# Nanobody substitutions against a DUF424 family protein

The target is a DUF424 family protein from Candidatus Aenigmatarchaeota archaeon.

Target sequence: MRAQQPNPSDPKKFWCKVYQTKHEVVAAICDEDVLGRTLEDEKFKLTVNRSFYGGLLIGERVALKIMQKVTIGNLMGEHIVEVALRGGFITRENLIFIDGVPHAQFAKLNQR

Starting nanobody, numbered sequentially along its chain: EVQLVESGGGLVQAGGSLRLSCVASGIRLLLNILAWYRQPPGNERDWVATILFGNINYADSVKGRFTVSRDNAKNTLYLQMNSLEPEDTATYYCWDFNNKIWGQGTLVTVSS

In silico complex, binder last:
Amino acid sequence: MRAQQPNPSDPKKFWCKVYQTKHEVVAAICDEDVLGRTLEDEKFKLTVNRSFYGGLLIGERVALKIMQKVTIGNLMGEHIVEVALRGGFITRENLIFIDGVPHAQFAKLNQR
Amino acid sequence: EVQLVESGGGLVQAGGSLRLSCVASGIRLLLNILAWYRQPPGNERDWVATILFGNINYADSVKGRFTVSRDNAKNTLYLQMNSLEPEDTATYYCWDFNNKIWGQGTLVTVSS
Repeated sequence: MRAQQPNPSDPKKFWCKVYQTKHEVVAAICDEDVLGRTLEDEKFKLTVNRSFYGGLLIGERVALKIMQKVTIGNLMGEHIVEVALRGGFITRENLIFIDGVPHAQFAKLNQR
Repeated sequence: EVQLVESGGGLVQAGGSLRLSCVASGIRLLLNILAWYRQPPGNERDWVATILFGNINYADSVKGRFTVSRDNAKNTLYLQMNSLEPEDTATYYCWDFNNKIWGQGTLVTVSS
């Protein structure tokens, strides 16, 4: 695998893992470069674990489709949060910053 | 009318145990980042514990004595408090980081 320097115009990529439980479908999505980081500030300590977020690497179009289908979206990172804002899944009031990294979660009503 | 309501506080002898509950209405707790705080008489609110996607972090002063859990089916966050000390006397609050709401608090008094 050849290492490549990021290009500002390159499409952003996201790690995404989908969980199906009895009552919920959860997408855990984080920015590509956030996976594996340990985030720590005064109130939080979190490792952005591969076990939770580390599924498939996807683009923005696929991330939006997944967010449309799932009942819960758990989002970590500046770029995926902006995608979710543009898509109307969250508002800026939903943002939590963990060691400067934005997190947001949306939950849709469980409906027939 | 979104709210968090704590209960289970009361008077207990040193060395005793209490279990606090925080029941949410108008929102689903799900994978929200939730915390317990406490406010000793005449002091500011101090962080006690945070539950973050199955990760639980505790303040040093309560490690080994307090346990956080949640029951999503009951939309409830719990704080099990064992080996209580007079220094644990405080009003205990739950906090939802995602929705930015506090509960009203439940008073715990630990007597000698």

All structures and binding outcomes here are computed predictions, and none comes from an experiment.

1. What follows from R to W at position 28 in the binder's CDR1, where arginine forms a salt bridge with target E24 and a hydrogen bond to the backbone of K108? Computed binding goes down, and the starting design remains the incumbent, the best so far. Tryptophan only grazes target H23 and E24, probably because an uncharged ring is a poor partner for this acidic spot.

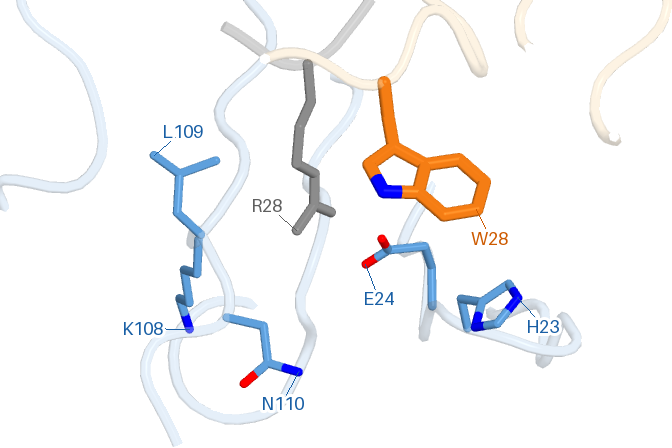
R to W at position 28 near target H23, E24 and K108, with the old side chain gray, the new one orange and target residues blue. Dashes in these pictures mark polar contacts in a single prediction; only those that persist from model to model count as bonds in the text.

2. Binder K100, in CDR3, only brushes target E93 and L95. What does K to G at position 100 do? Computed binding holds about level, and the incumbent stays. Glycine has no lasting target contact, and the pose moves, losing the salt bridge from binder R28 while binder L52 gains target H103. The lysine seems to contribute little, and that salt bridge may be replaceable.

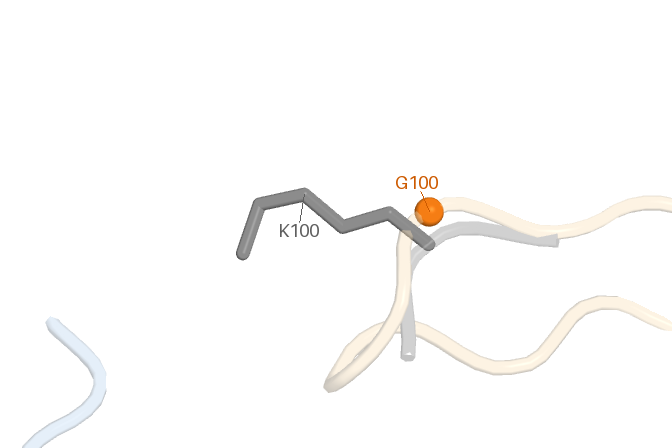
K to G at position 100, with the old binder overlaid on the new pose and no target residue near enough to draw.

3. How does a candidate fare with I to K at position 33 and N to Y at position 98? In CDR1, I33 packs against target F44, I96 and H103, while N98 in CDR3 rests on target I96. Computed binding goes down, and no reliable pose emerges. Burying a charge among hydrophobic side chains is a plausible cost, though the effects of the two substitutions cannot be separated.

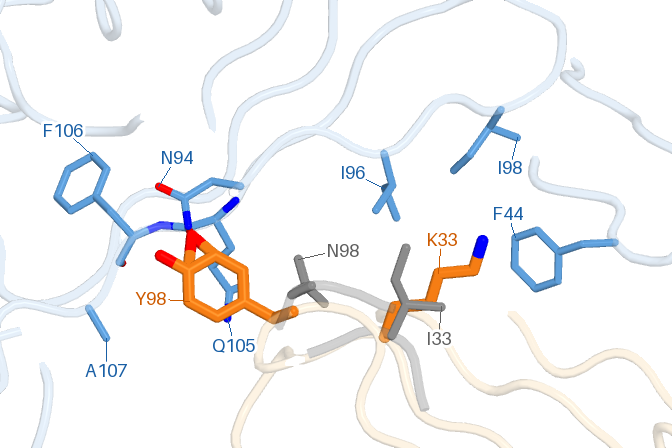
I to K at position 33 and N to Y at position 98, near target F44, I96 and Q105.

4. What about I to L at position 33 alone, an isomer swap against target F44, I96 and H103? Computed binding is essentially unchanged, so isoleucine stays. Leucine makes only glancing contact with target L46 and I98, while binder L31 picks up target V26. The site appears to tolerate a similar aliphatic side chain even without the original packing.

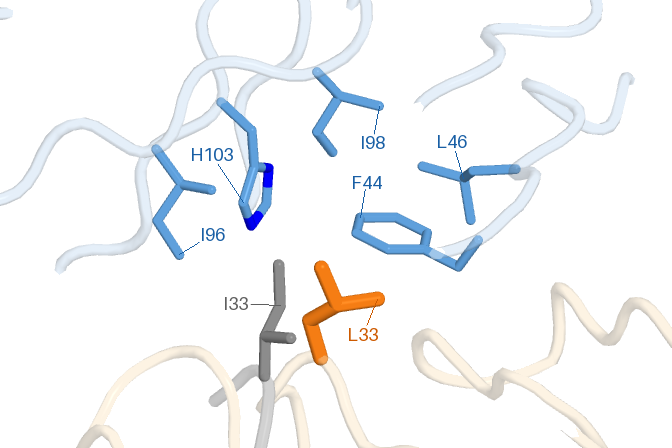
I to L at position 33, among target F44, L46, I96, I98 and H103.

5. Binder R28 pairs with target E24, and binder K100 lies loosely by target E93 and L95. What if R to P at position 28 accompanies K to G at position 100? Computed binding goes down sharply, with no dependable pose. Since the glycine alone was neutral, proline is the likelier cause: it removes the charge and may force CDR1 into an unsuitable shape.

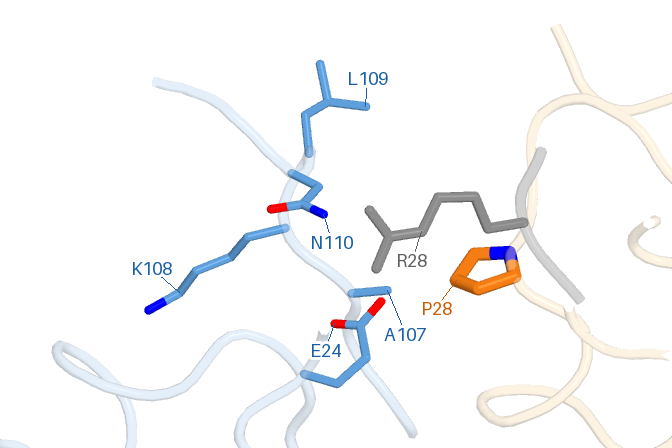
R to P at position 28 near target E24 and K108, with the candidate overlaid on the earlier pose.

6. In CDR3, binder F97 packs against target F44. What comes of F to R at position 97? Computed binding goes up, and this candidate becomes the incumbent. Arginine still lies against F44, and adds packing on target I96, a salt bridge with D41 and a hydrogen bond to the backbone of the target's own F97. The pose shifts, letting binder T50 bond to the backbone of target K45. Arginine probably suits this site because its long stem covers hydrophobic surface while its tip reaches polar partners.

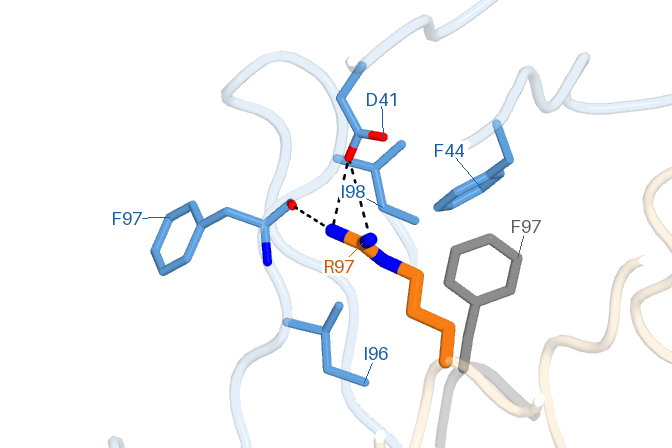
F to R at position 97 near target D41, F44, I96 and F97, with the old binder overlaid on the new pose.

7. Binder I33 now touches target F44, I98 and H103, and T50 in CDR2 packs on F44 while bonding to the K45 backbone. What is the effect of I to T at position 33 with T to V at position 50? Computed binding goes down steeply, and the binder finds no convincing placement. One site loses hydrophobic bulk and the other a hydroxyl, and either loss could be responsible.

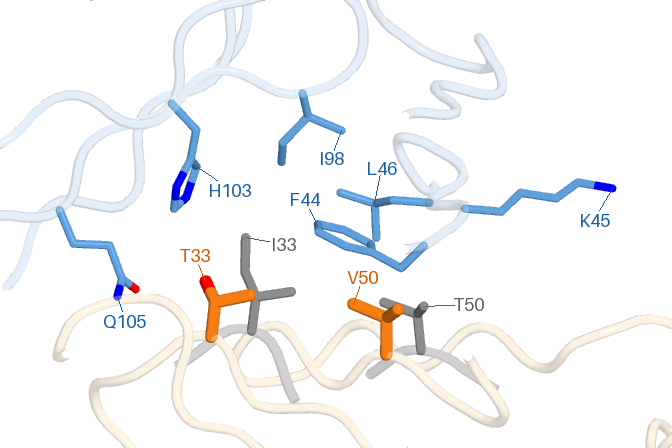
I to T at position 33 and T to V at position 50, near target F44, K45, I98 and H103.

8. With binder I33 against target F44, I98 and H103, and F53 in CDR2 against target F52, how do I to Q at position 33 and F to Y at position 53 fare? Down goes computed binding, by a wide margin. Glutamine packs on target F44 and I96, and tyrosine on V26, F52 and I72. These contacts do not explain the drop, although both substitutions bring polar groups to hydrophobic surfaces.

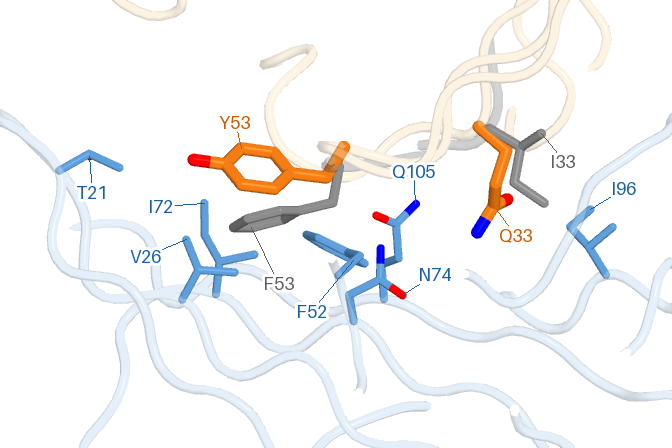
I to Q at position 33 and F to Y at position 53 near target V26, F52, I72 and I96, with the old binder overlaid on the new pose.

9. Binder N57, in CDR2, packs on target L46 and T47 and hydrogen-bonds to the T47 backbone. What does N to H at position 57 bring? Computed binding goes down a long way. Histidine keeps those contacts and adds others with target K45 and T47, so its own contacts offer no explanation. The ring may displace its neighbors, since binder N55 loses a hydrogen bond to target N49.

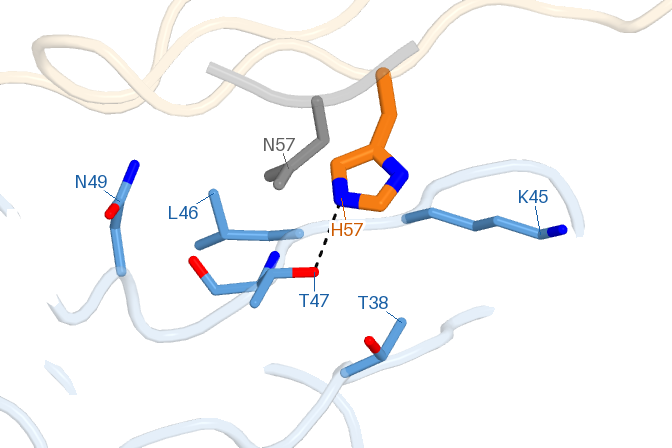
N to H at position 57, beside target K45, L46, T47 and N49.

10. What happens with N to L at position 55 and N to L at position 98? In CDR2, N55 hydrogen-bonds to target T47 and N49 and packs on N49 and F52, while binder N98 touches target I96. The result is a large step down in computed binding, without a reliable pose. Leucine cannot supply the side-chain hydrogen bonds of N55, a possible cause, but neither substitution is tested alone.

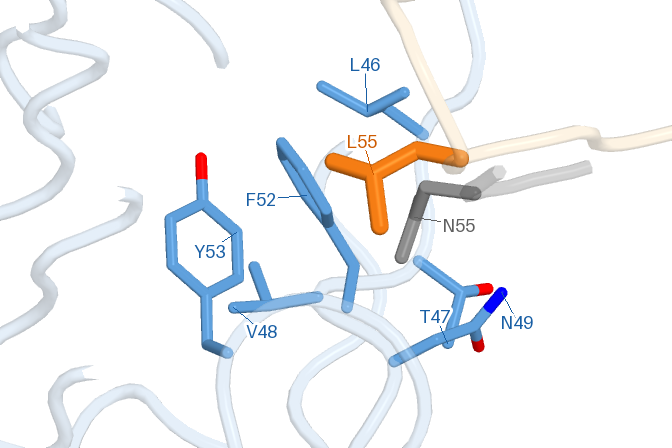
N to L at position 55, near target T47, N49 and F52.

11. Binder T50 bonds to the backbone of target K45, and binder N55 to those of T47 and N49. How does the pairing of T to D at position 50 and N to D at position 55 turn out? Computed binding goes down heavily, and no pose is trustworthy. Aspartate normally cannot donate a side-chain hydrogen bond, and its charge may be costly near backbone carbonyls or the ring of target F44.

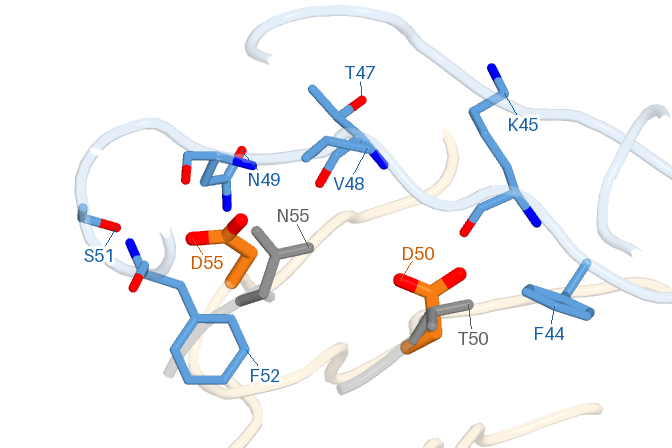
T to D at position 50 and N to D at position 55 near target F44, K45, T47 and N49, with the candidate overlaid on the earlier pose.

12. Where does I to Y at position 33 lead, given isoleucine's packing on target F44, I98 and H103? Computed binding goes down. Tyrosine hydrogen-bonds to target D41 and packs on I96 and I98, but the pose moves, and binder T50 and framework W47 lose contacts with target K45. Unlike leucine, the ring is probably too large to fit without disturbing the interface.

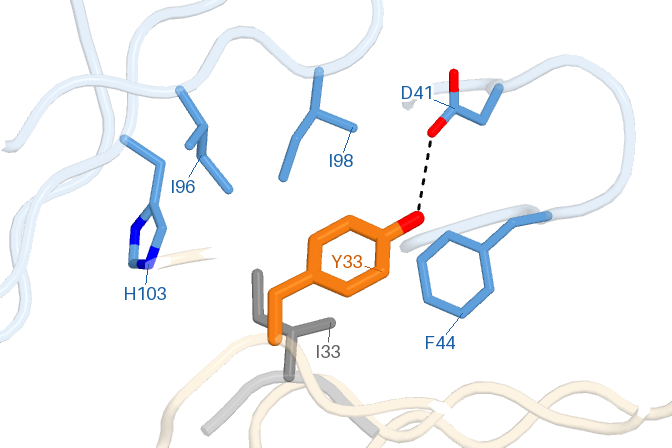
I to Y at position 33, near target D41, F44, I96 and I98.

13. Binder R28 still pairs with target E24, and binder N55 bonds to target T47 and N49. What results from R to T at position 28 with N to D at position 55? Computed binding goes down markedly. Threonine makes no lasting contact, and aspartate touches target N49 but bonds to S51 instead. Binder N57 also loses its hold on target T47, so weakened CDR2 bonding may matter alongside the missing salt bridge.

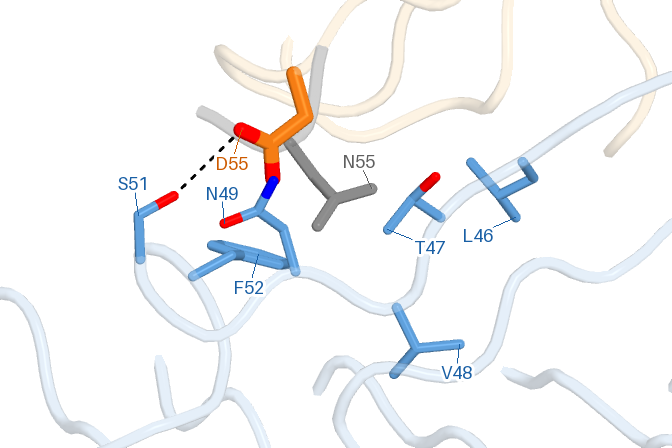
N to D at position 55, near target T47, N49 and S51.

14. In CDR2, binder L52 packs against target L46 and H103. How does L to S at position 52 compare? For this candidate, computed binding goes down. Serine retains only L46, and although binder F53 gains target Y53, M76 and H103, binder N55 and N57 lose contacts. A small polar side chain likely underfills this hydrophobic site.

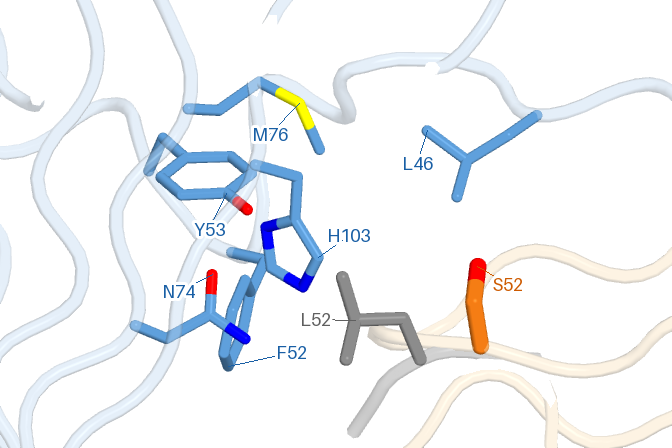
L to S at position 52, near target L46, F52, Y53 and H103.

15. What does N to F at position 57 do, where asparagine packs on target L46 and T47 and bonds to the T47 backbone? It sends computed binding far down and leaves no credible pose. Phenylalanine is bulkier and has no polar group, so it may both crowd the target strand and leave its backbone without a partner.

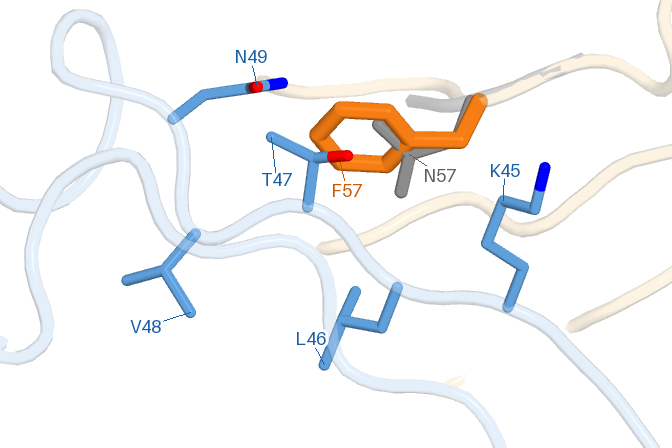
N to F at position 57 near target K45, L46 and T47, with the candidate overlaid on the earlier pose.

16. And N to L at position 57, closer in size to the asparagine that meets target L46 and T47? Computed binding again goes down sharply, with no settled pose. Histidine, phenylalanine and leucine all fare badly here, which suggests that the site needs both the compact shape and the hydrogen bonding of asparagine.

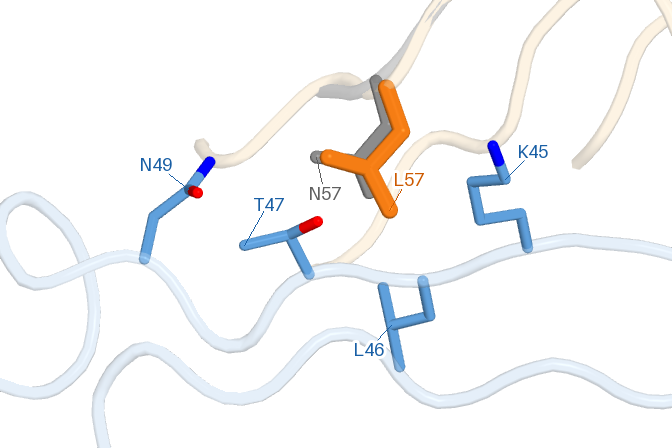
N to L at position 57 near target K45, L46 and T47, with the candidate overlaid on the earlier pose.

17. Binder L31, in CDR1, packs on target I72, and binder N98 on target I96. What comes of L to F at position 31 with N to F at position 98? Computed binding goes up greatly, making this candidate the incumbent. F31 packs against target Y19, T21, V26 and F52, and its backbone bonds to N74. F98 spreads over target N94, I96, H103, A104 and Q105. The rings probably cover surface that the smaller residues left open, though neither can be credited alone. Binder N55 gives up hydrogen bonds, so those are evidently not essential in this design.

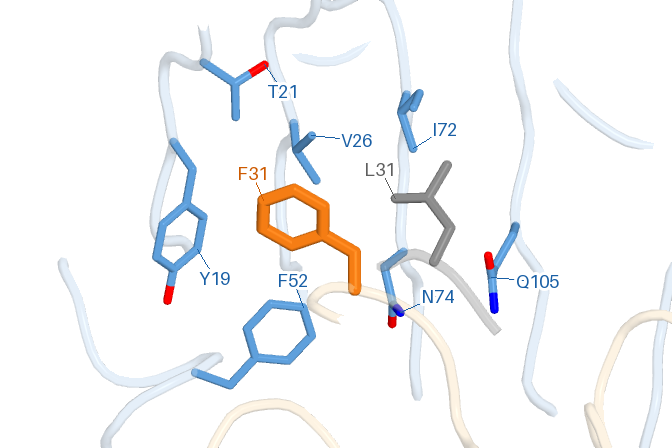
L to F at position 31, near target Y19, T21, V26, F52 and N74.

18. Binder F31 sits against target Y19, T21, V26 and F52, and binder L52 now packs on target L46, F52 and Y53. What follows from F to K at position 31 with L to S at position 52? Computed binding goes down substantially, and the incumbent stands. In a shifted pose, lysine lies against target I72 and A107, and serine bonds to N74 and Q105. These contacts apparently cannot replace the hydrophobic packing, consistent with the earlier result for serine alone.

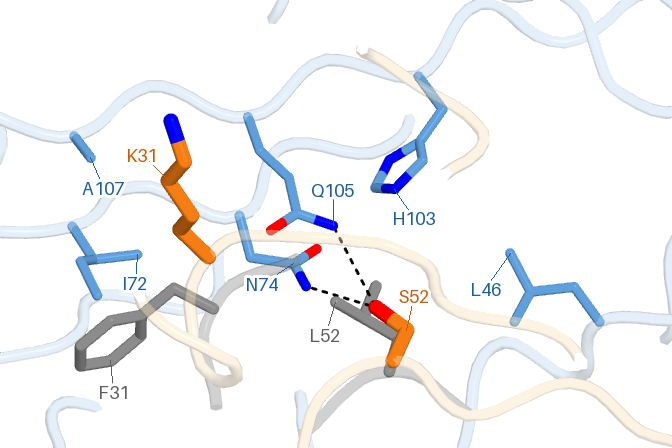
F to K at position 31 and L to S at position 52 near target I72, N74, Q105 and A107, with the old binder overlaid on the new pose.

The best design overall is candidate 17, which carries F to R at position 97, L to F at position 31 and N to F at position 98. Its computed binding is far above that of the start, and its interface is predicted with confidence.

Final sequence: EVQLVESGGGLVQAGGSLRLSCVASGIRLLFNILAWYRQPPGNERDWVATILFGNINYADSVKGRFTVSRDNAKNTLYLQMNSLEPEDTATYYCWDRFNKIWGQGTLVTVSS

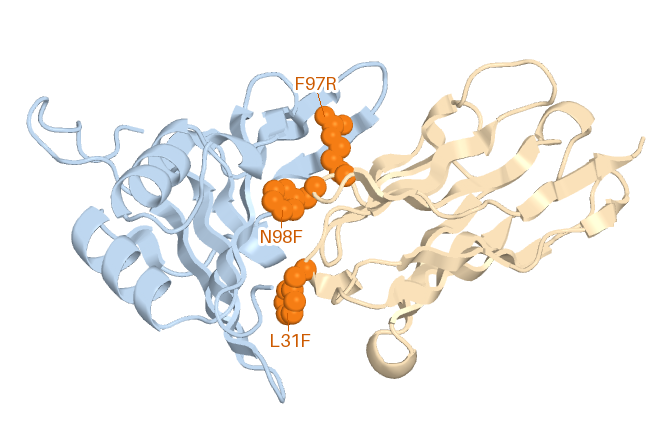
The final complex, with the target pale blue, the binder pale orange and side chains that differ from the start as orange spheres.

Against this target, the predictions favor broad hydrophobic coverage with a few well-placed polar groups. Phenylalanines at binder positions 31 and 98, supported as a pair, cover the target patches around Y19, V26 and F52 and around I96 and H103. Arginine is favored at binder position 97, where it reaches target D41 while packing on F44. Binder position 33 suits a medium aliphatic side chain, and position 52 prefers leucine to serine against target L46, F52 and Y53.

Along the target's stretch from K43 to N49, the predictions favor compact polar residues: asparagine at binder position 57 and, on less direct evidence, T50 and N55. Binder N32, W47 and F53 also contribute contacts, though none is changed alone.

The predictions disfavor rings or leucine at binder position 57, tyrosine at 33 and tryptophan at 28. Proline at 28, aspartate at 50 or 55, and lysine at 31 or 33 also look unpromising, although each appears only in combination. Extra contacts alone do not ensure better computed binding, since several candidates gain them and still fall behind.